Side-chain preferences of a nanobody modelled against lipoprotein LppV

The starting design was a nanobody (VHH) that lay across a face of LppV, from Mycobacterium adipatum, made largely of strands. All structures and effects on binding described here are estimates from structure prediction, and none was measured.

Target sequence: MAASDAEAELRTRPSFEEARQQYRAAIEGWAAQIASMSPELTWHVKEDSWGGCSGDYVDTAGVHTYAYVVFSAPIADEIWPSALDVVRHGAAQLGAANVTTPVDRPGDHHVVFSGNDGVTVEFGTKAAGVLSATSDCRLRRADMPPGS

Starting nanobody: QVQLQESGGGLVQAGGSLTLSCAVSGLKFNLKAMGWFRQAPGKEREFVAAILLIIGEPYYTDSVKGRFTISRDNAKNTVFLQMNSLKPEDTAVYYCAAARASLIFYLENPPVYEYWGQGTQVTVSS

Co-folded model of the target and the binder:
Amino acid sequence: MAASDAEAELRTRPSFEEARQQYRAAIEGWAAQIASMSPELTWHVKEDSWGGCSGDYVDTAGVHTYAYVVFSAPIADEIWPSALDVVRHGAAQLGAANVTTPVDRPGDHHVVFSGNDGVTVEFGTKAAGVLSATSDCRLRRADMPPGS
Amino acid sequence: QVQLQESGGGLVQAGGSLTLSCAVSGLKFNLKAMGWFRQAPGKEREFVAAILLIIGEPYYTDSVKGRFTISRDNAKNTVFLQMNSLKPEDTAVYYCAAARASLIFYLENPPVYEYWGQGTQVTVSS
């Protein structure tokens, strides 16, 4: 993709600030639902960060979000299918409907949902349950044309 | 198509240093993690180091901590492995690998990585 096309594409997307808020709220909502399935399971946000884009957007002012939640304990196999369902539905709402499963064995699960342009949701459990969500490339509001 | 090409391998005396490079081409989307693995003859491919590209956070296997440093140059899509204080036990073919997802607890597992280089030989003589 030519550099001018990359800039034009990013201008059509909602801002980085909107994505950060959307992804943070989504991952917290999924974590809360999952925690409600198991007594004493809690969670916290370990990362709410961002970084420069790569690939076709490497030379743009674009950034993408990175949100990461850690649970207080492993996600038990008994609730794993129900917990995964929460994440699968949530990931699909973000456009991340393509699924791969790098690890799937008792007590050790890792599922990746991906969409266009680097949209990614990851859900796993081993020593602890973990969730992450990464947006596609976005421009900060300050880098967008007025009236967008 | 994403392609990874390692360079910088070779023969070095124990205590010496080498820098491996991994150049990424054909990239159309954000990669989330890159790593280095190594394989000695007759052994399983083992994890050496990985880096989460978005936040620049490195991870190392215990045997290389303090001696090896992984770093990145996202502008050129290149990842480096600086290897210092090399030991004969570090002798192996070193492979670069990349993943579209950041799998924090699984960065040491080869199946996590979708793309692999051809490997570069590192030989450390005593």

Residues are numbered sequentially along each chain, without an antibody numbering scheme. In CDR1, N30 and K32 hydrogen-bonded to target loops. In CDR2, I54 and I55 rested against target Y66, while CDR3 residues 102 to 106 spread over the strands around target E122. Each variant was made from the best design so far, called the baseline, and compared with it.

The first mutation, R100W, replaced a CDR3 arginine that only grazed target T120. The ranking was essentially unchanged, and the baseline stayed. The tryptophan merely brushed target T120 and E122, suggesting that neither side chain contributed much from this position.

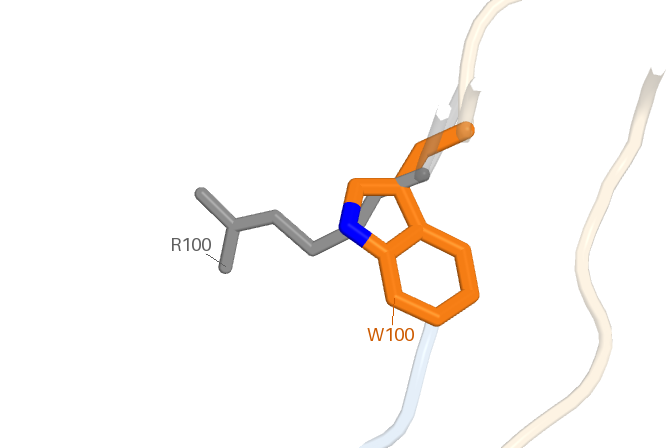
R100W, with no target residue near enough to draw; close-ups show the old side chain in gray, the new in orange and target residues in blue. Dashes in these pictures mark polar contacts in a single prediction; the text goes by what most predictions agree on, which may be fewer bonds.

I54S altered a CDR2 isoleucine that packed against target W50, G51, H64 and Y66. The variant ranked far worse and could not be placed on the target with confidence. A small polar serine probably left this largely aromatic patch uncovered.

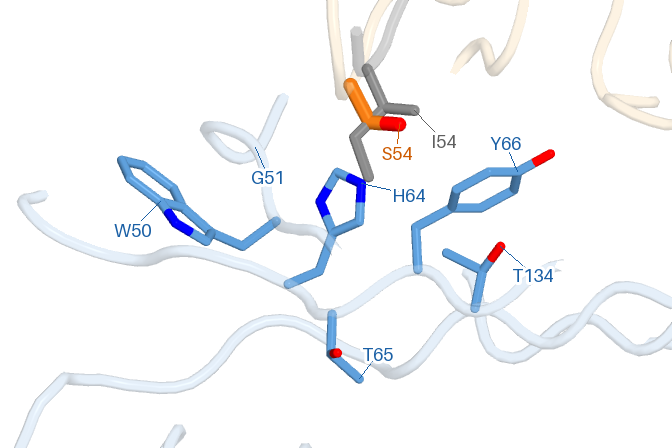
I54S with target W50, G51, H64 and Y66.

In CDR3, Y106K replaced a tyrosine that lay against target V103 and H110 and hydrogen-bonded to D108 and the backbones of H109 and T125. The calculation disfavored it, and no reliable pose emerged. Lysine could in principle pair with target D108, but it lacks the flat ring that presumably suited this site.

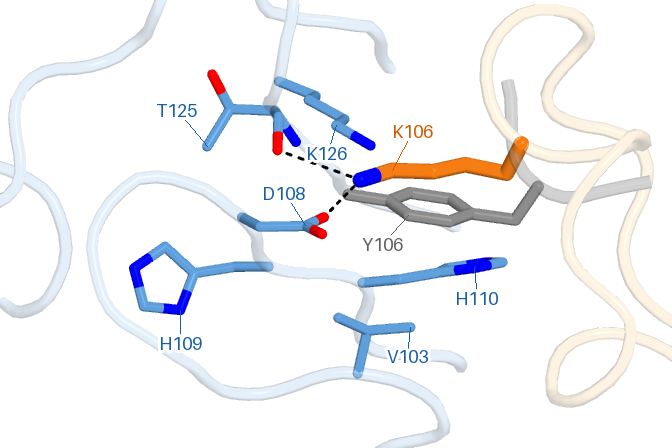
Y106K with target V103, D108, H109, H110 and T125.

Y106L exchanged the same tyrosine for an aliphatic residue. This was expected to hurt binding severely, and the placement was again uncertain. Leucine has neither a ring nor a side-chain hydrogen-bond donor, so hydrophobicity alone was apparently insufficient.

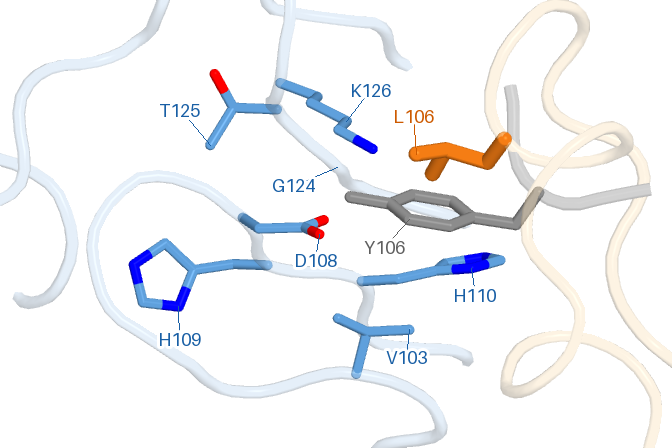
Y106L with target V103, D108, H109, H110 and T125.

I54Q put an amide in place of the isoleucine beside target W50 and Y66. It ranked worse, with no dependable pose. Glutamine, being larger than serine, may have covered more of the patch, but both results pointed to a preference for a nonpolar side chain.

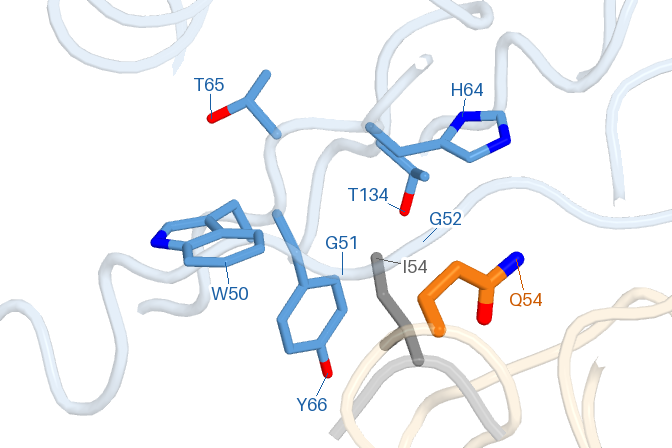
I54Q with target W50, G51, H64 and Y66.

L103R changed a CDR3 leucine that packed on target H110 and E122 and made a backbone hydrogen bond to E122. Predicted affinity fell sharply. The model gave no trustworthy arrangement to inspect, but a long, charged side chain may have been hard to accommodate despite the nearby glutamate.

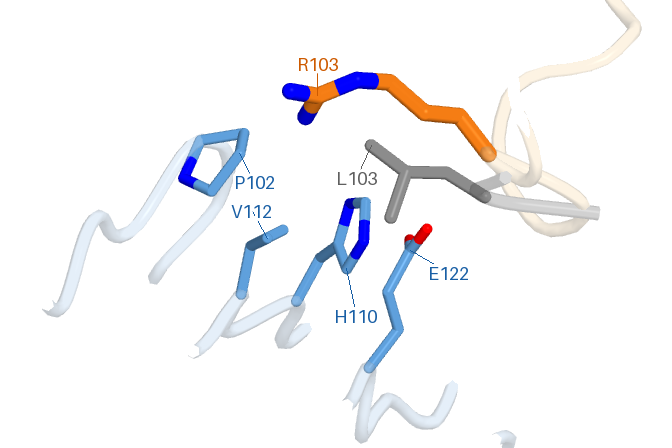
L103R with target P102, H110, V112 and E122.

Y106W substituted a larger ring for the tyrosine that contacted target V103, H110 and D108. The modelled interaction became stronger, and this variant became the baseline. The tryptophan kept a hydrogen bond to target D108 and packed against V103, H109, H110, G124, T125, K126 and V130. The broader contact probably outweighed the loss of the tyrosine's hydrogen bonds to the target backbone and of binder L103's contact with target H110. Like tyrosine, and unlike lysine or leucine, tryptophan combines an aromatic surface with a donor.

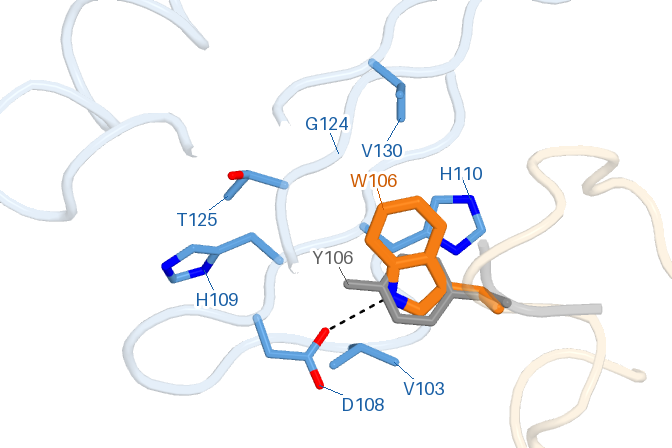
Y106W with target V103, D108, H109, H110, G124, T125 and V130.

In CDR1, K28Y replaced a lysine that scarcely reached target S54. The variant ranked below the baseline. The tyrosine only skimmed target G55, and binder F105 gained a contact with target A127. These changes did not explain the decline.

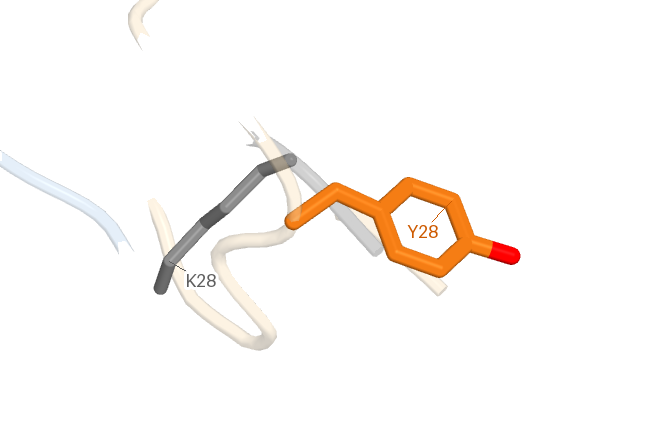
K28Y, with no target residue near enough to draw.

K28T placed a shorter residue at the same lightly contacting position. It was expected to enhance affinity and was carried forward with Y106W. The threonine hydrogen-bonded to the backbone of target G55, while binder F105 gained packing on target K126. A compact polar residue may have engaged this loop more readily than lysine or tyrosine could.

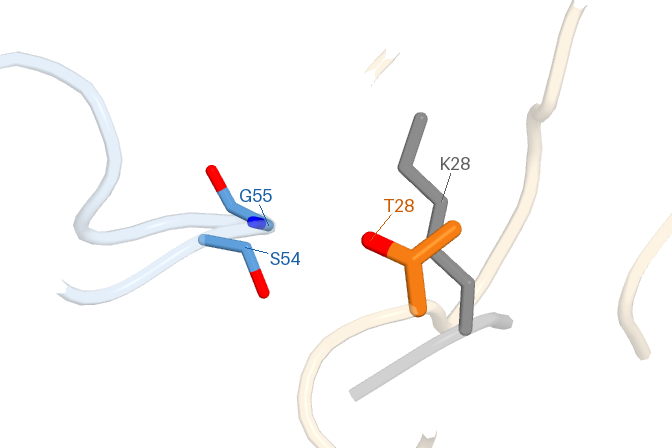
K28T with target S54 and G55.

L103F enlarged the leucine, which in the current baseline packed on target Y68, E122, F123 and V130 and retained its backbone hydrogen bond to E122. The calculation strongly disfavored the change. Phenylalanine reached additional target residues, L131 and S132, but the backbone bond disappeared. Among other rearrangements, binder I55 lost target Y66 and binder F105 lost target V130. The ring probably displaced its neighbours, and together with the arginine result this suggested limited room for anything larger than leucine.

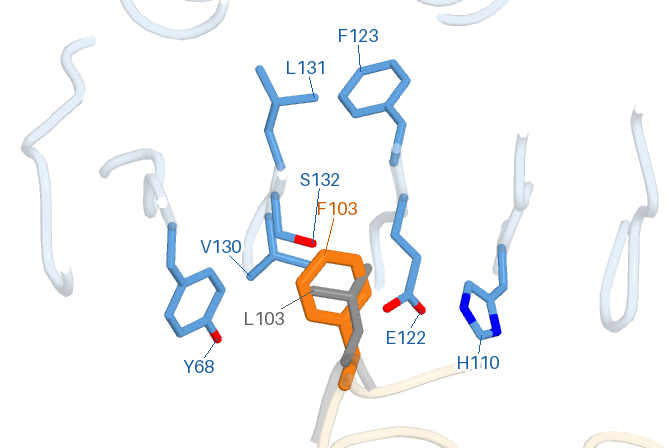
L103F with target Y68, E122, F123, V130, L131 and S132.

I55P replaced the CDR2 isoleucine resting on target Y66. The modelled interaction weakened greatly. Proline made no consistent target contact, and binder I54 lost its packing on target G51 and T134. New CDR3 contacts with target P102 and V103 did not compensate. Proline's constrained backbone may have reshaped CDR2 and tilted the nanobody.

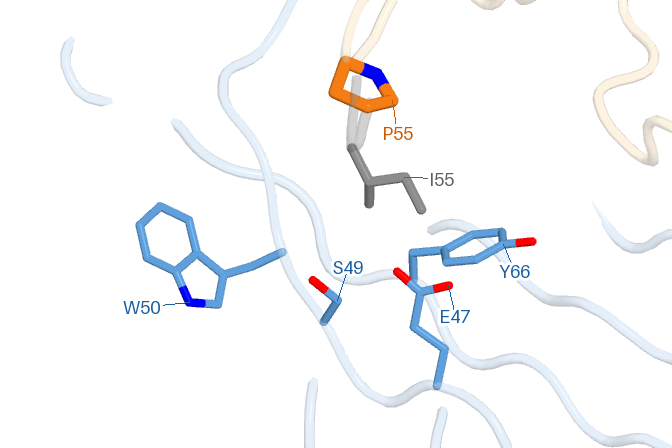
I55P with target E47, S49, W50 and Y66.

A101S added a hydroxyl to a CDR3 alanine that lightly touched target H110, V112 and E122. The variant ranked much worse. Serine hydrogen-bonded to target H110 and E122, but binder L103 lost its backbone bond to E122 and binder F105 left target K126. The new bonds seemingly came at the expense of a better loop arrangement.

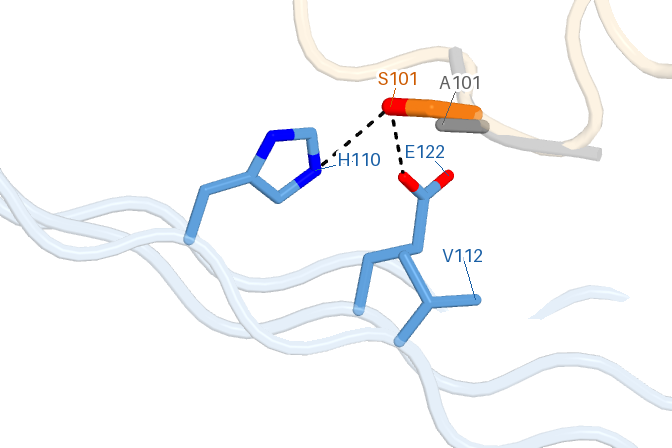
A101S with target H110, V112 and E122.

A101P introduced proline at the same alanine, facing the same target residues. A large reduction in affinity was predicted. Proline packed against target H110 and V112 with no losses evident elsewhere, so the contacts left the result unexplained. Both substitutions were consistent with a position that tolerates little beyond a methyl group.

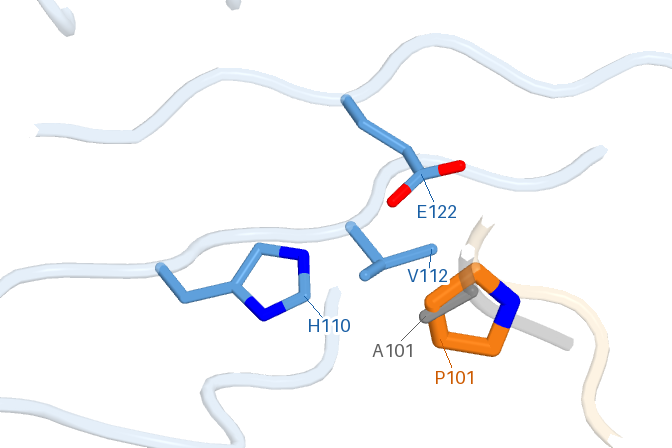
A101P with target H110, V112 and E122.

F29A removed the ring from a CDR1 phenylalanine that packed on target D117. The calculation favored this variant, which became the baseline. Alanine still contacted target D117, and binder N30 gained a hydrogen bond to the backbone of target G115. Removing bulk may have let CDR1 settle more comfortably against the target.

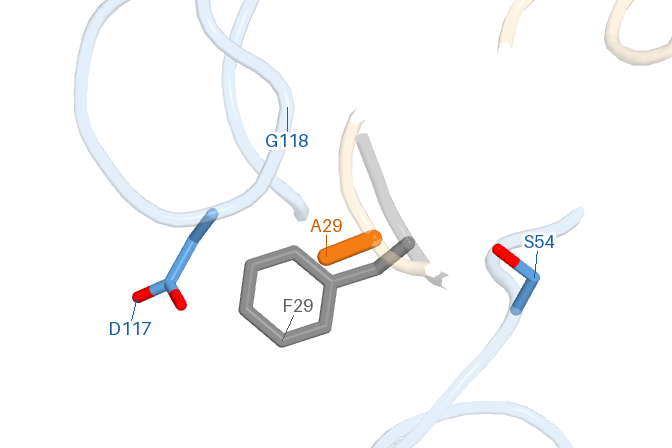
F29A with target S54, D117 and G118.

S102E replaced a CDR3 serine that hydrogen-bonded to target E122 through both backbone and side chain. It was expected to hurt binding and was not kept. Glutamate retained the backbone bond, packed on target Y66 and hydrogen-bonded to T134, but the side-chain bond to E122 was gone. Binder K32 also lost its bond to target T120, and binder W106 its contact with target K126. Exchanging a donor for a negative charge beside another glutamate was a likely cause.

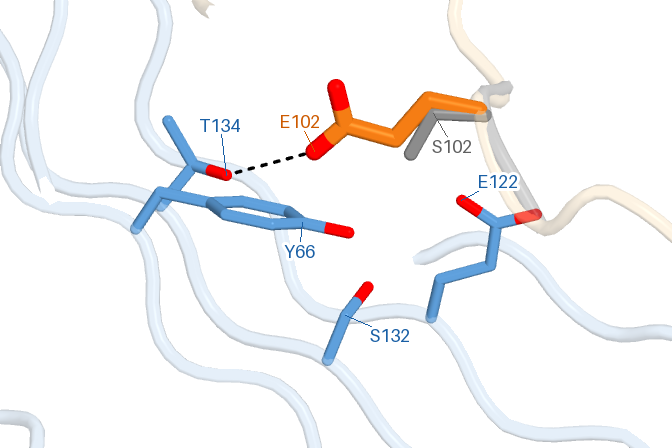
S102E with target Y66, E122, S132 and T134.

The best design overall was K28T/F29A/Y106W. It ranked far better than the starting design, and its interface was predicted with confidence.

Final nanobody: QVQLQESGGGLVQAGGSLTLSCAVSGLTANLKAMGWFRQAPGKEREFVAAILLIIGEPYYTDSVKGRFTISRDNAKNTVFLQMNSLKPEDTAVYYCAAARASLIFWLENPPVYEYWGQGTQVTVSS

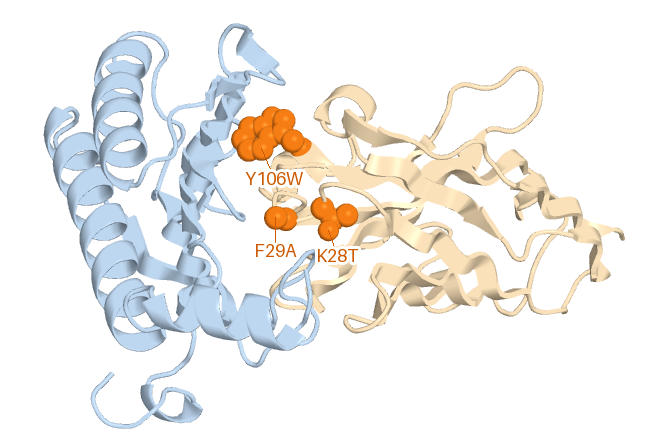
The final complex, with the target in pale blue, the binder in pale orange and side chains that differ from the start as orange spheres.

The predictions favor an interface carried by CDR3 and supported by CDR2. Binder position 106 called for an aromatic donor, preferably tryptophan, that covers the surface around target V103, H110 and V130 while bonding to D108. Next to it, F105, which was not varied, supplied further packing. Serine at 102 and leucine at 103 suited the region around target E122, with alanine preferred at 101. Isoleucines at 54 and 55 suited the patch around target H64 and Y66. In CDR1 the calculations preferred small residues, threonine at 28 and alanine at 29, alongside the hydrogen bonds of N30 and K32, although the bond first seen for T28 was not evident in the final model.

The predictions argue against polar residues at 54, proline at 55, serine or proline at 101, an acid at 102, larger side chains at 103, nonaromatic residues at 106 and bulky rings at 28 or 29. Added contacts were often no advantage in these models when they disturbed existing ones, particularly the hydrogen bonds to target E122.